# Side chains for a minibinder against L-ectoine synthase

A tyrosine in a loop is the lone aromatic residue at this site on L-ectoine synthase from Sporosarcina pasteurii, a surface rich in glycines and charged side chains. An 85-residue minibinder meets it with two helices. Every structure and binding outcome here comes from a computer prediction, with nothing measured at the bench.

Target: MIVRTIDEIIGTENEVESDTWTSRRLLLEKDGMGFSFHETIIYAGTETHIHYQNHLEAVYCVGGDGEIETVSDGKVYPIQDGTMYALDQHDEHYPRGGKTDMRLICTFNPPLVGTETHDENGVYPLLSKQPVGK

Starting binder: SLIQEFLARLEDLARKIAMKKIKLKETKAELKRVLADRGMDPEEQEYEIAVLQAEIRRISLNIRQLKKKYVRVTRQLAAAIAASQ

In silico complex, binder last:
């Protein structure tokens, strides 16, 4: 049984902040679940360029508003609480915070290790200069 | 040591809180400037106000969370010192 709170994560190495987002890692590869599990805040009025080349990601919005643009076709999807999106093609995309912060629950398969770097060169860093979690 | 680890955590938390207080002050100042800008397009102004207000709320919450953590680590440090005596 694993139980963790955001209070345990805040101010530790498992909370990572950038100019445009915050990532709070609740489950990582070392936890042995076969996926990682994160709370991510995409800041209002920001845009981040993301491309997870080695992970599938499913995301559920639990609050706020924003959008996702997929690079391959330029489609823009509005996001609000209750919206799920999944990057099932390793989709290169732009998450954008709206008038409020987007608060997201994110899962990755395979799981992130938490130190991924280098294999995602050329994408806007998710703070996450983290190696591919394999 | 455990005592040294808690001391380092308190120093790090204090630094994070101080940095967030500076950012909060700067963001509040920017909101004042935007509110006073008579030349800005009304739609752009409304959007910028909303974004700045969201940032203020986020930073304020973050400061409260870090201060709560600071208090908890202070208690852990006190307990560790007592246990070493």

Each candidate makes replacements in the baseline, the best binder so far, and is compared with it.

## Leu13Tyr/Lys20Glu/Tyr47Leu

On binder helix 1, Leu13 has no steady partner and Lys20 forms a salt bridge with target Glu17. On helix 2, Tyr47 rests against target Lys99. What happens with tyrosine, glutamate and leucine in their places?

Prediction: The modelled interface deteriorates sharply, leaving no reliable pose. Glutamate facing Glu17 would turn attraction into repulsion, though any of the three replacements may contribute.

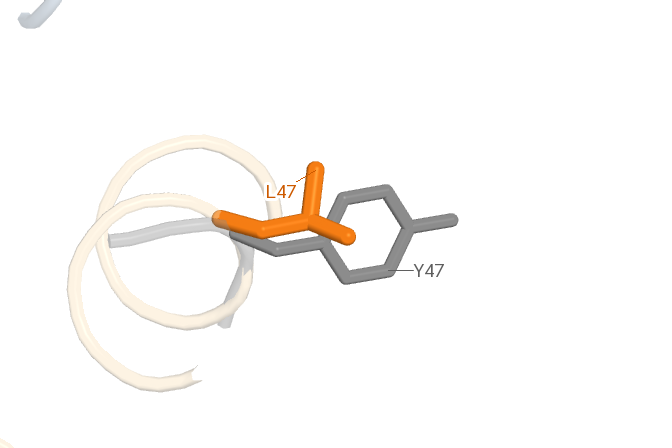
Tyr47Leu, with the old binder overlaid on the new pose; close-ups show old side chains gray, new ones orange and target residues blue, though none is near enough here. Dashes in these pictures mark polar contacts in a single prediction; the text goes by what most predictions agree on, which may be fewer bonds.

## Arg9Gln/Arg58Val/Asn62Arg

Binder Arg9, on helix 1, has no steady contact. On helix 2, Arg58 lies against target Tyr43 and forms a salt bridge with Asp101, while Asn62 grazes target Glu15, Glu17 and Arg24. How do glutamine, valine and arginine compare?

Prediction: This candidate is predicted to bind far worse and cannot be placed with confidence. Valine lacks the reach and charge to pair with Asp101, a plausible cause that is not tested alone.

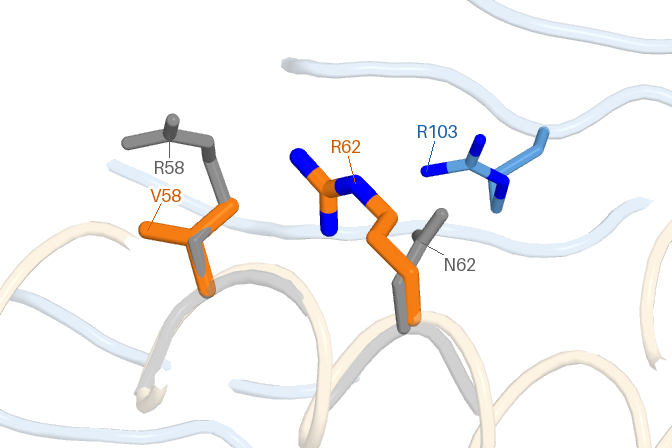
Arg58Val/Asn62Arg with target Arg103, the old binder overlaid on the new pose.

## Glu46Asp/Tyr47Phe/Lys69Ala

Along binder helix 2, Glu46 has no steady partner, Tyr47 touches target Lys99, and Lys69 hydrogen-bonds to the target backbone at Asp7, Glu8 and Ile10. What comes of trimming all three?

Prediction: The modelled interface improves, and this becomes the baseline. Phe47 nestles against target Gly45, Gly98 and Lys99, Ala69 only brushes target Ile10, and Asp46 stays unengaged. Glycines expose backbone that may suit a plain aromatic ring, but the gain belongs to the three replacements together.

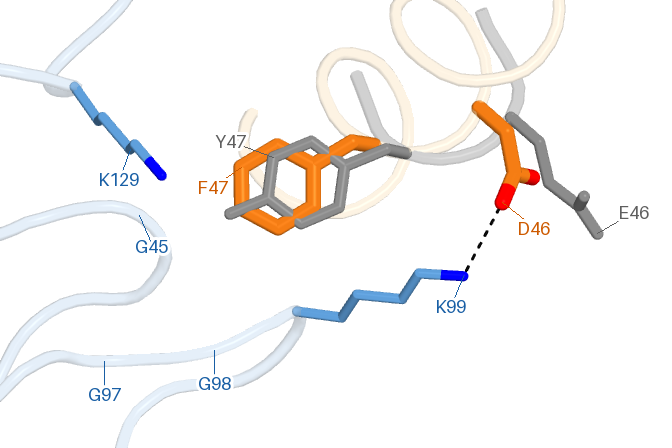
Glu46Asp/Tyr47Phe with target Gly45, Gly97, Gly98, Lys99 and Lys129.

## Ala50Gln

Ala50, on binder helix 2, sits against target Lys99. What does a longer, polar side chain do there?

Prediction: Expected binding is about the same, so the baseline stays. Gln50 meets the same lysine, suggesting that extra length fits but adds little.

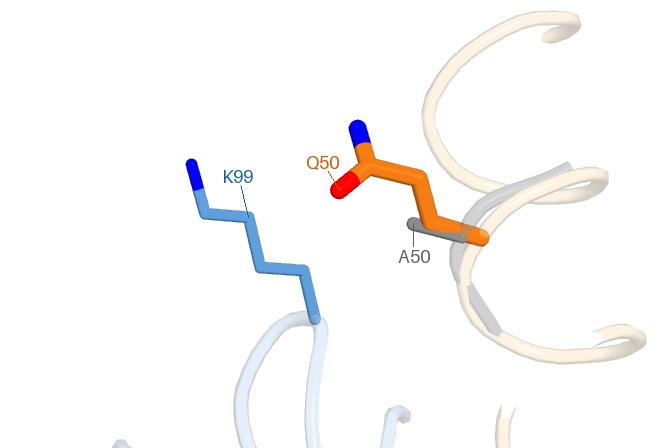
Ala50Gln beside target Lys99.

## Arg9Gln/Ile59Leu/Asn62Phe

In this baseline, binder Arg9 hydrogen-bonds to the backbone of target Gly11. On helix 2, Ile59 has no steady contact and Asn62 skims target Glu17 and Arg24. How do glutamine, leucine and phenylalanine fare?

Prediction: The candidate is predicted to bind slightly better, and all three replacements carry forward. Phe62 presses against target Ile41, while Gln9 and Leu59 lack steady partners. Elsewhere, binder Leu13 reaches target Gly11, and binder Gln65 hydrogen-bonds to target Arg24. The added hydrophobic contact may help, though its share is uncertain.

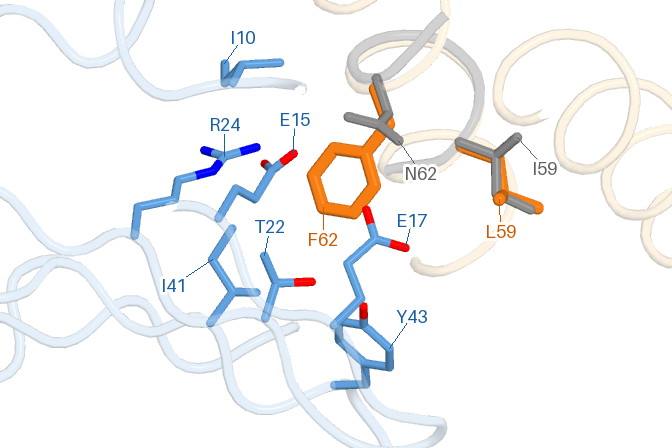
Ile59Leu/Asn62Phe with target residues including Glu17, Arg24, Ile41 and Tyr43.

## Leu35Lys/Gln53Glu/Phe62Met

Binder Leu35 on helix 1 and Gln53 on helix 2 make no steady contact, while Phe62 touches target Ile41. What if the first two gain charges and the ring becomes methionine?

Prediction: Modelled binding hardly moves, and the baseline stands. Lys35 and Glu53 stay unengaged, and Met62 grazes target Glu17, Thr22, Arg24 and Tyr43. Binder Gln65 loses its bond to Arg24. Possibly offsetting this, binder Lys23 meets target Pro131, and binder Glu48 forms salt bridges with target Lys129 and Lys134.

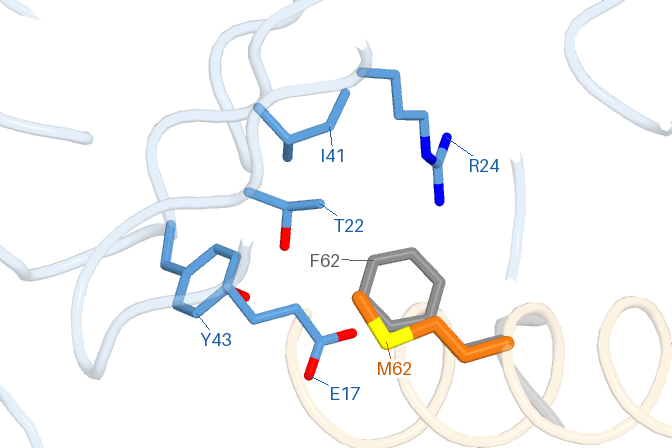
Phe62Met among target Glu17, Thr22, Arg24, Ile41 and Tyr43.

## Lys20Tyr

Binder Lys20 pairs with Glu17 on a target strand. What is the effect of tyrosine alone at this position?

Prediction: The candidate is predicted to bind far worse, with no dependable pose. Tyrosine is bulky and neutral, and the glutamate candidate also lost its pose, so a positive charge facing Glu17 probably matters.

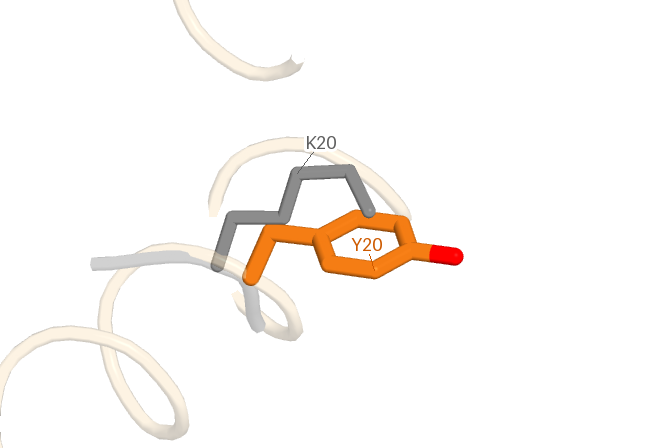
Lys20Tyr, the old binder overlaid on the new pose, with no target residue near enough to draw.

## Leu13Ile

Binder Leu13 rests on Gly11 in a target loop. Does moving its branch point make a difference?

Prediction: The modelled interface improves slightly, and Ile13 joins the baseline. It still touches Gly11, whose backbone now hydrogen-bonds to binder Gln9. Binder Ala69 and Arg72 settle against target Ile10 and Glu8, respectively. The altered shape may subtly reseat the helices.

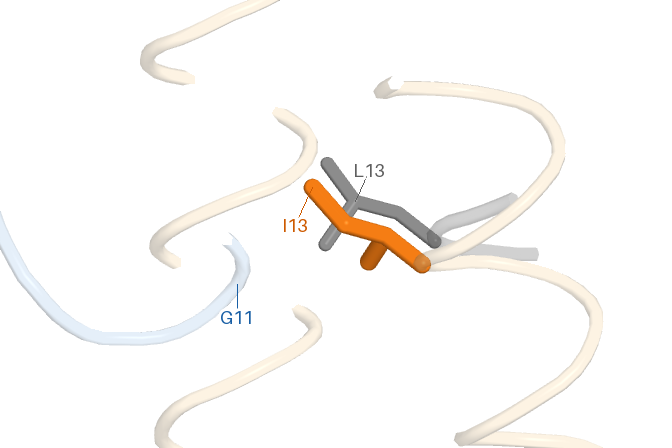
Leu13Ile beside target Gly11.

## Thr27Ser

Thr27, on binder helix 1, has no steady target partner. What follows from removing its methyl group?

Prediction: Computed binding stays level, and the baseline is kept. Ser27 is equally unengaged, which probably explains why. Elsewhere, binder Gln9 loses its backbone bond, binder Asp41 touches target Lys134, and target Lys129 pairs with binder Glu55 while nearing the like charge of binder Arg58.

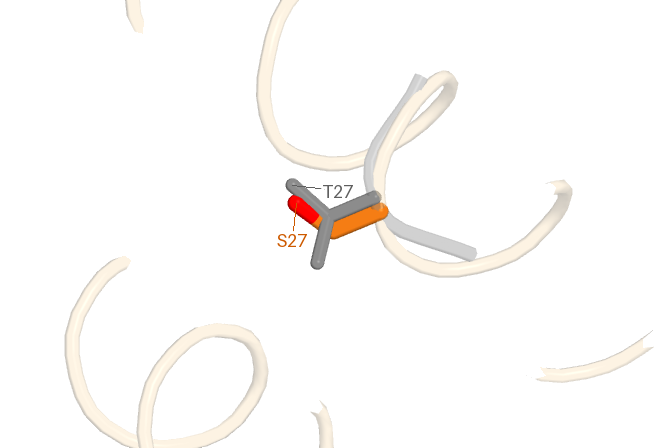
Thr27Ser, with no target residue close enough to show.

## Glu44Trp

Glu44, on binder helix 2, also lacks a steady contact. What does a large aromatic ring do here?

Prediction: There is no clear change in predicted binding, so Glu44 remains. Trp44 lies against target Lys129, Gln130 and Pro131, while binder Gln9 loses its backbone bond. This stretch near the target's chain end may be too mobile to reward packing.

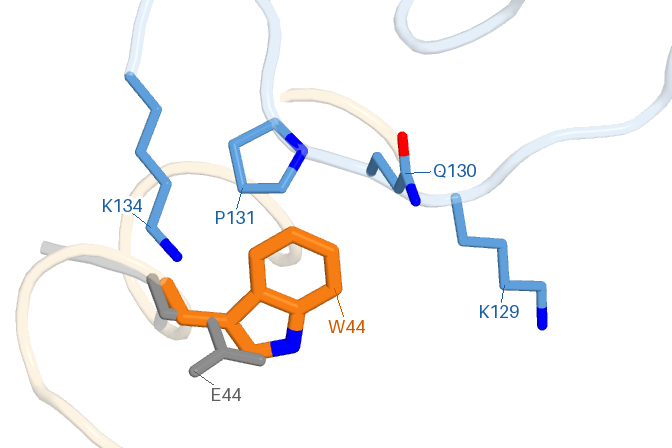
Glu44Trp with target Lys129, Gln130, Pro131 and Lys134.

## Phe47Tyr/Phe62Met/Gln65Arg

On binder helix 2, Phe47 now touches target Gly45, Gly98, Lys99, Pro131 and Val132, and Phe62 meets target Ile41 and Tyr43. Gln65 lies against target Ile10 and hydrogen-bonds to Arg24. How do tyrosine, methionine and arginine compare?

Prediction: The modelled interface deteriorates, and the baseline holds. Tyr47 leaves Gly45 and Gly98 and hydrogen-bonds to the backbone of target Gly133, while Met62 keeps only Tyr43. Arg65 retains Ile10 and pairs with target Asp7, but brings positive charge near Arg24. That repulsion or the shifted ring could explain the loss, despite new contacts from binder Glu43, Glu48 and Glu55 to the target's tail.

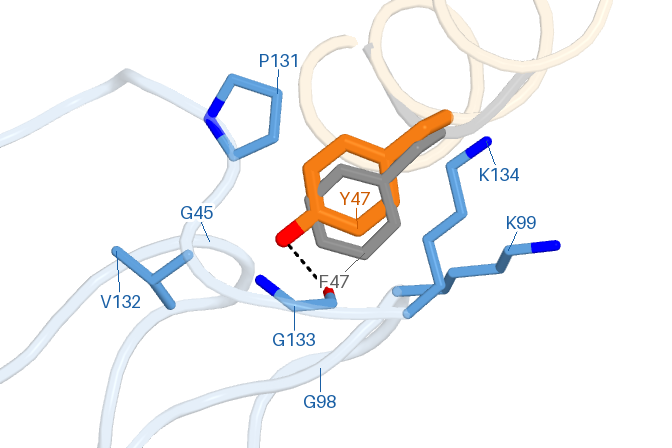
Phe47Tyr with target residues including Gly45, Gly98, Lys99, Pro131 and Gly133.

## Ala50Asp/Arg57Tyr/Arg58His

On binder helix 2, Ala50 touches target Lys99, Arg57 brushes target Thr100, and Arg58 lies against target Tyr43 while pairing with Asp101. What happens with aspartate, tyrosine and histidine?

Prediction: This candidate is predicted to bind much worse. Asp50 still meets Lys99, Tyr57 has no steady partner, and binder Phe47 leaves target Gly45 as contacts with the tail grow. His58 keeps both neighbours, but a hydrogen bond replaces the salt bridge. Lost charge at 58 would fit the valine candidate too, although neither isolates it.

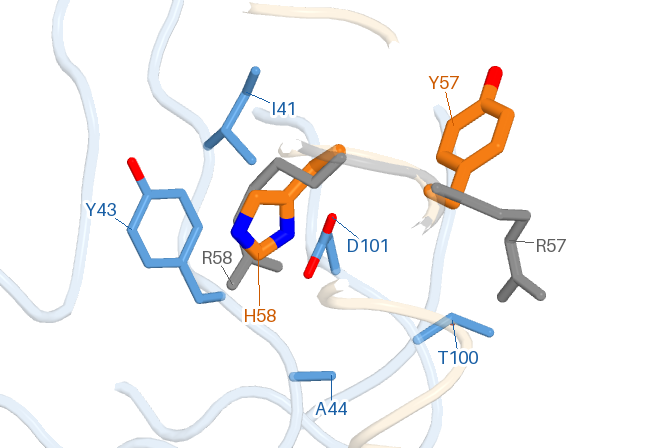
Arg57Tyr/Arg58His with target Ile41, Tyr43, Ala44, Thr100 and Asp101.

## Gln9Arg/Asp12Phe/Phe62Asn

On binder helix 1, Gln9 bonds to the backbone of target Gly11 and Asp12 has no steady contact. Binder Phe62 covers target Ile41 and Tyr43. What if 9 and 62 revert while 12 gains a ring?

Prediction: Modelled binding is much the same, leaving the baseline in place. Arg9 touches target Thr12 and pairs with Glu13, Phe12 meets Gly11, and binder Lys16 forms salt bridges with target Glu15 and Glu17. These gains may balance losses on helix 2, where Asn62 only skims target Glu17 and Arg24, and Gln65 loses its hydrogen bond.

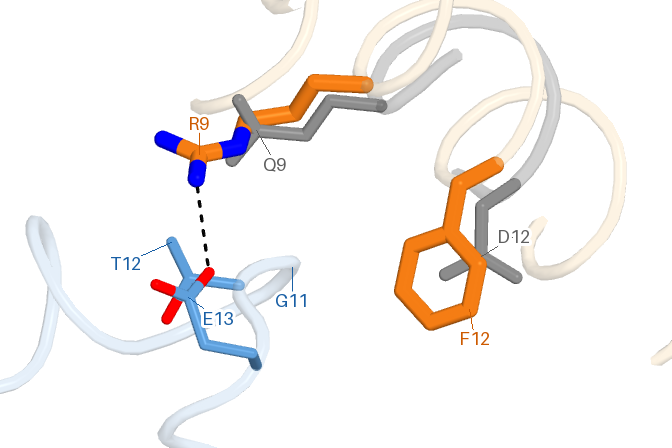
Gln9Arg/Asp12Phe with target Gly11, Thr12 and Glu13.

## Ile13Leu/Lys67Asn/Ala79Arg

Binder Ile13 touches target Gly11, while Lys67 and Ala79 on helix 2 have no steady partners. How does leucine fare alongside asparagine and arginine?

Prediction: Expected binding is essentially unchanged, and the baseline stays. Leu13 keeps Gly11, and Asn67 and Arg79 remain unengaged. Binder Gln9, Phe47 and Lys68 lose contacts with target Gly11, Pro131 and Asp7, respectively. The contacts do not explain the level result, which suggests that isoleucine's advantage is small.

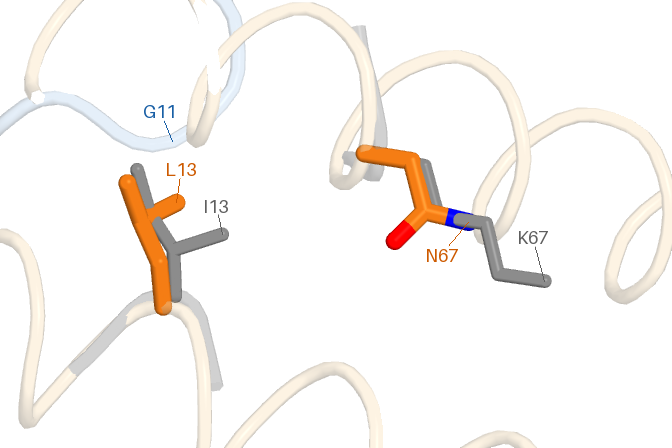
Ile13Leu/Lys67Asn with target Gly11.

## Which binder comes out on top?

The best carries Arg9Gln/Leu13Ile/Glu46Asp/Tyr47Phe/Ile59Leu/Asn62Phe/Lys69Ala and is predicted to bind far better than the start, with a confidently modelled interface.

Final binder: SLIQEFLAQLEDIARKIAMKKIKLKETKAELKRVLADRGMDPEEQDFEIAVLQAEIRRLSLFIRQLKKAYVRVTRQLAAAIAASQ

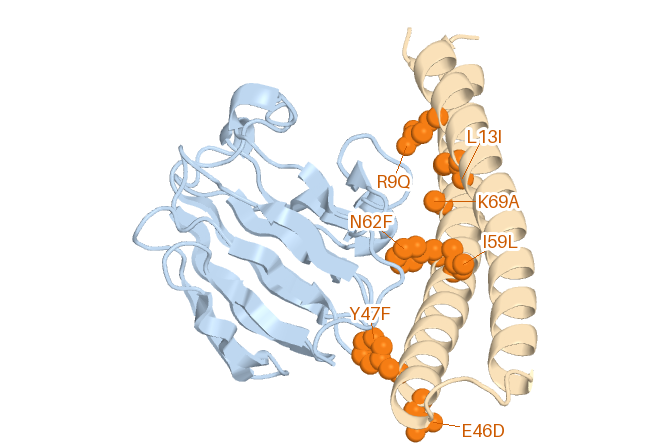
The final complex, target pale blue and binder pale orange, with side chains that differ from the start as orange spheres.

## What does this target want from a binder?

The predictions favor two positive anchors on the binder: Lys20 facing target Glu17, and Arg58 lying against target Tyr43 and pairing with Asp101. Every candidate that replaces either is predicted to bind far worse, though only Lys20 is tested alone.

Around them, the models favor phenylalanine at binder position 47, against target Gly45, Gly98 and Lys99, and neutral glutamine at 65, beside target Arg24. Both inferences rest on combined replacements. Isoleucine at 13 and phenylalanine at 62 are milder preferences, with alternatives tolerated in combination.

The predictions argue against removing either anchor and, less firmly, against a hydroxyl on the ring at 47 or a positive charge at 65. Extra contacts with the target's tail bring no clear predicted benefit by themselves.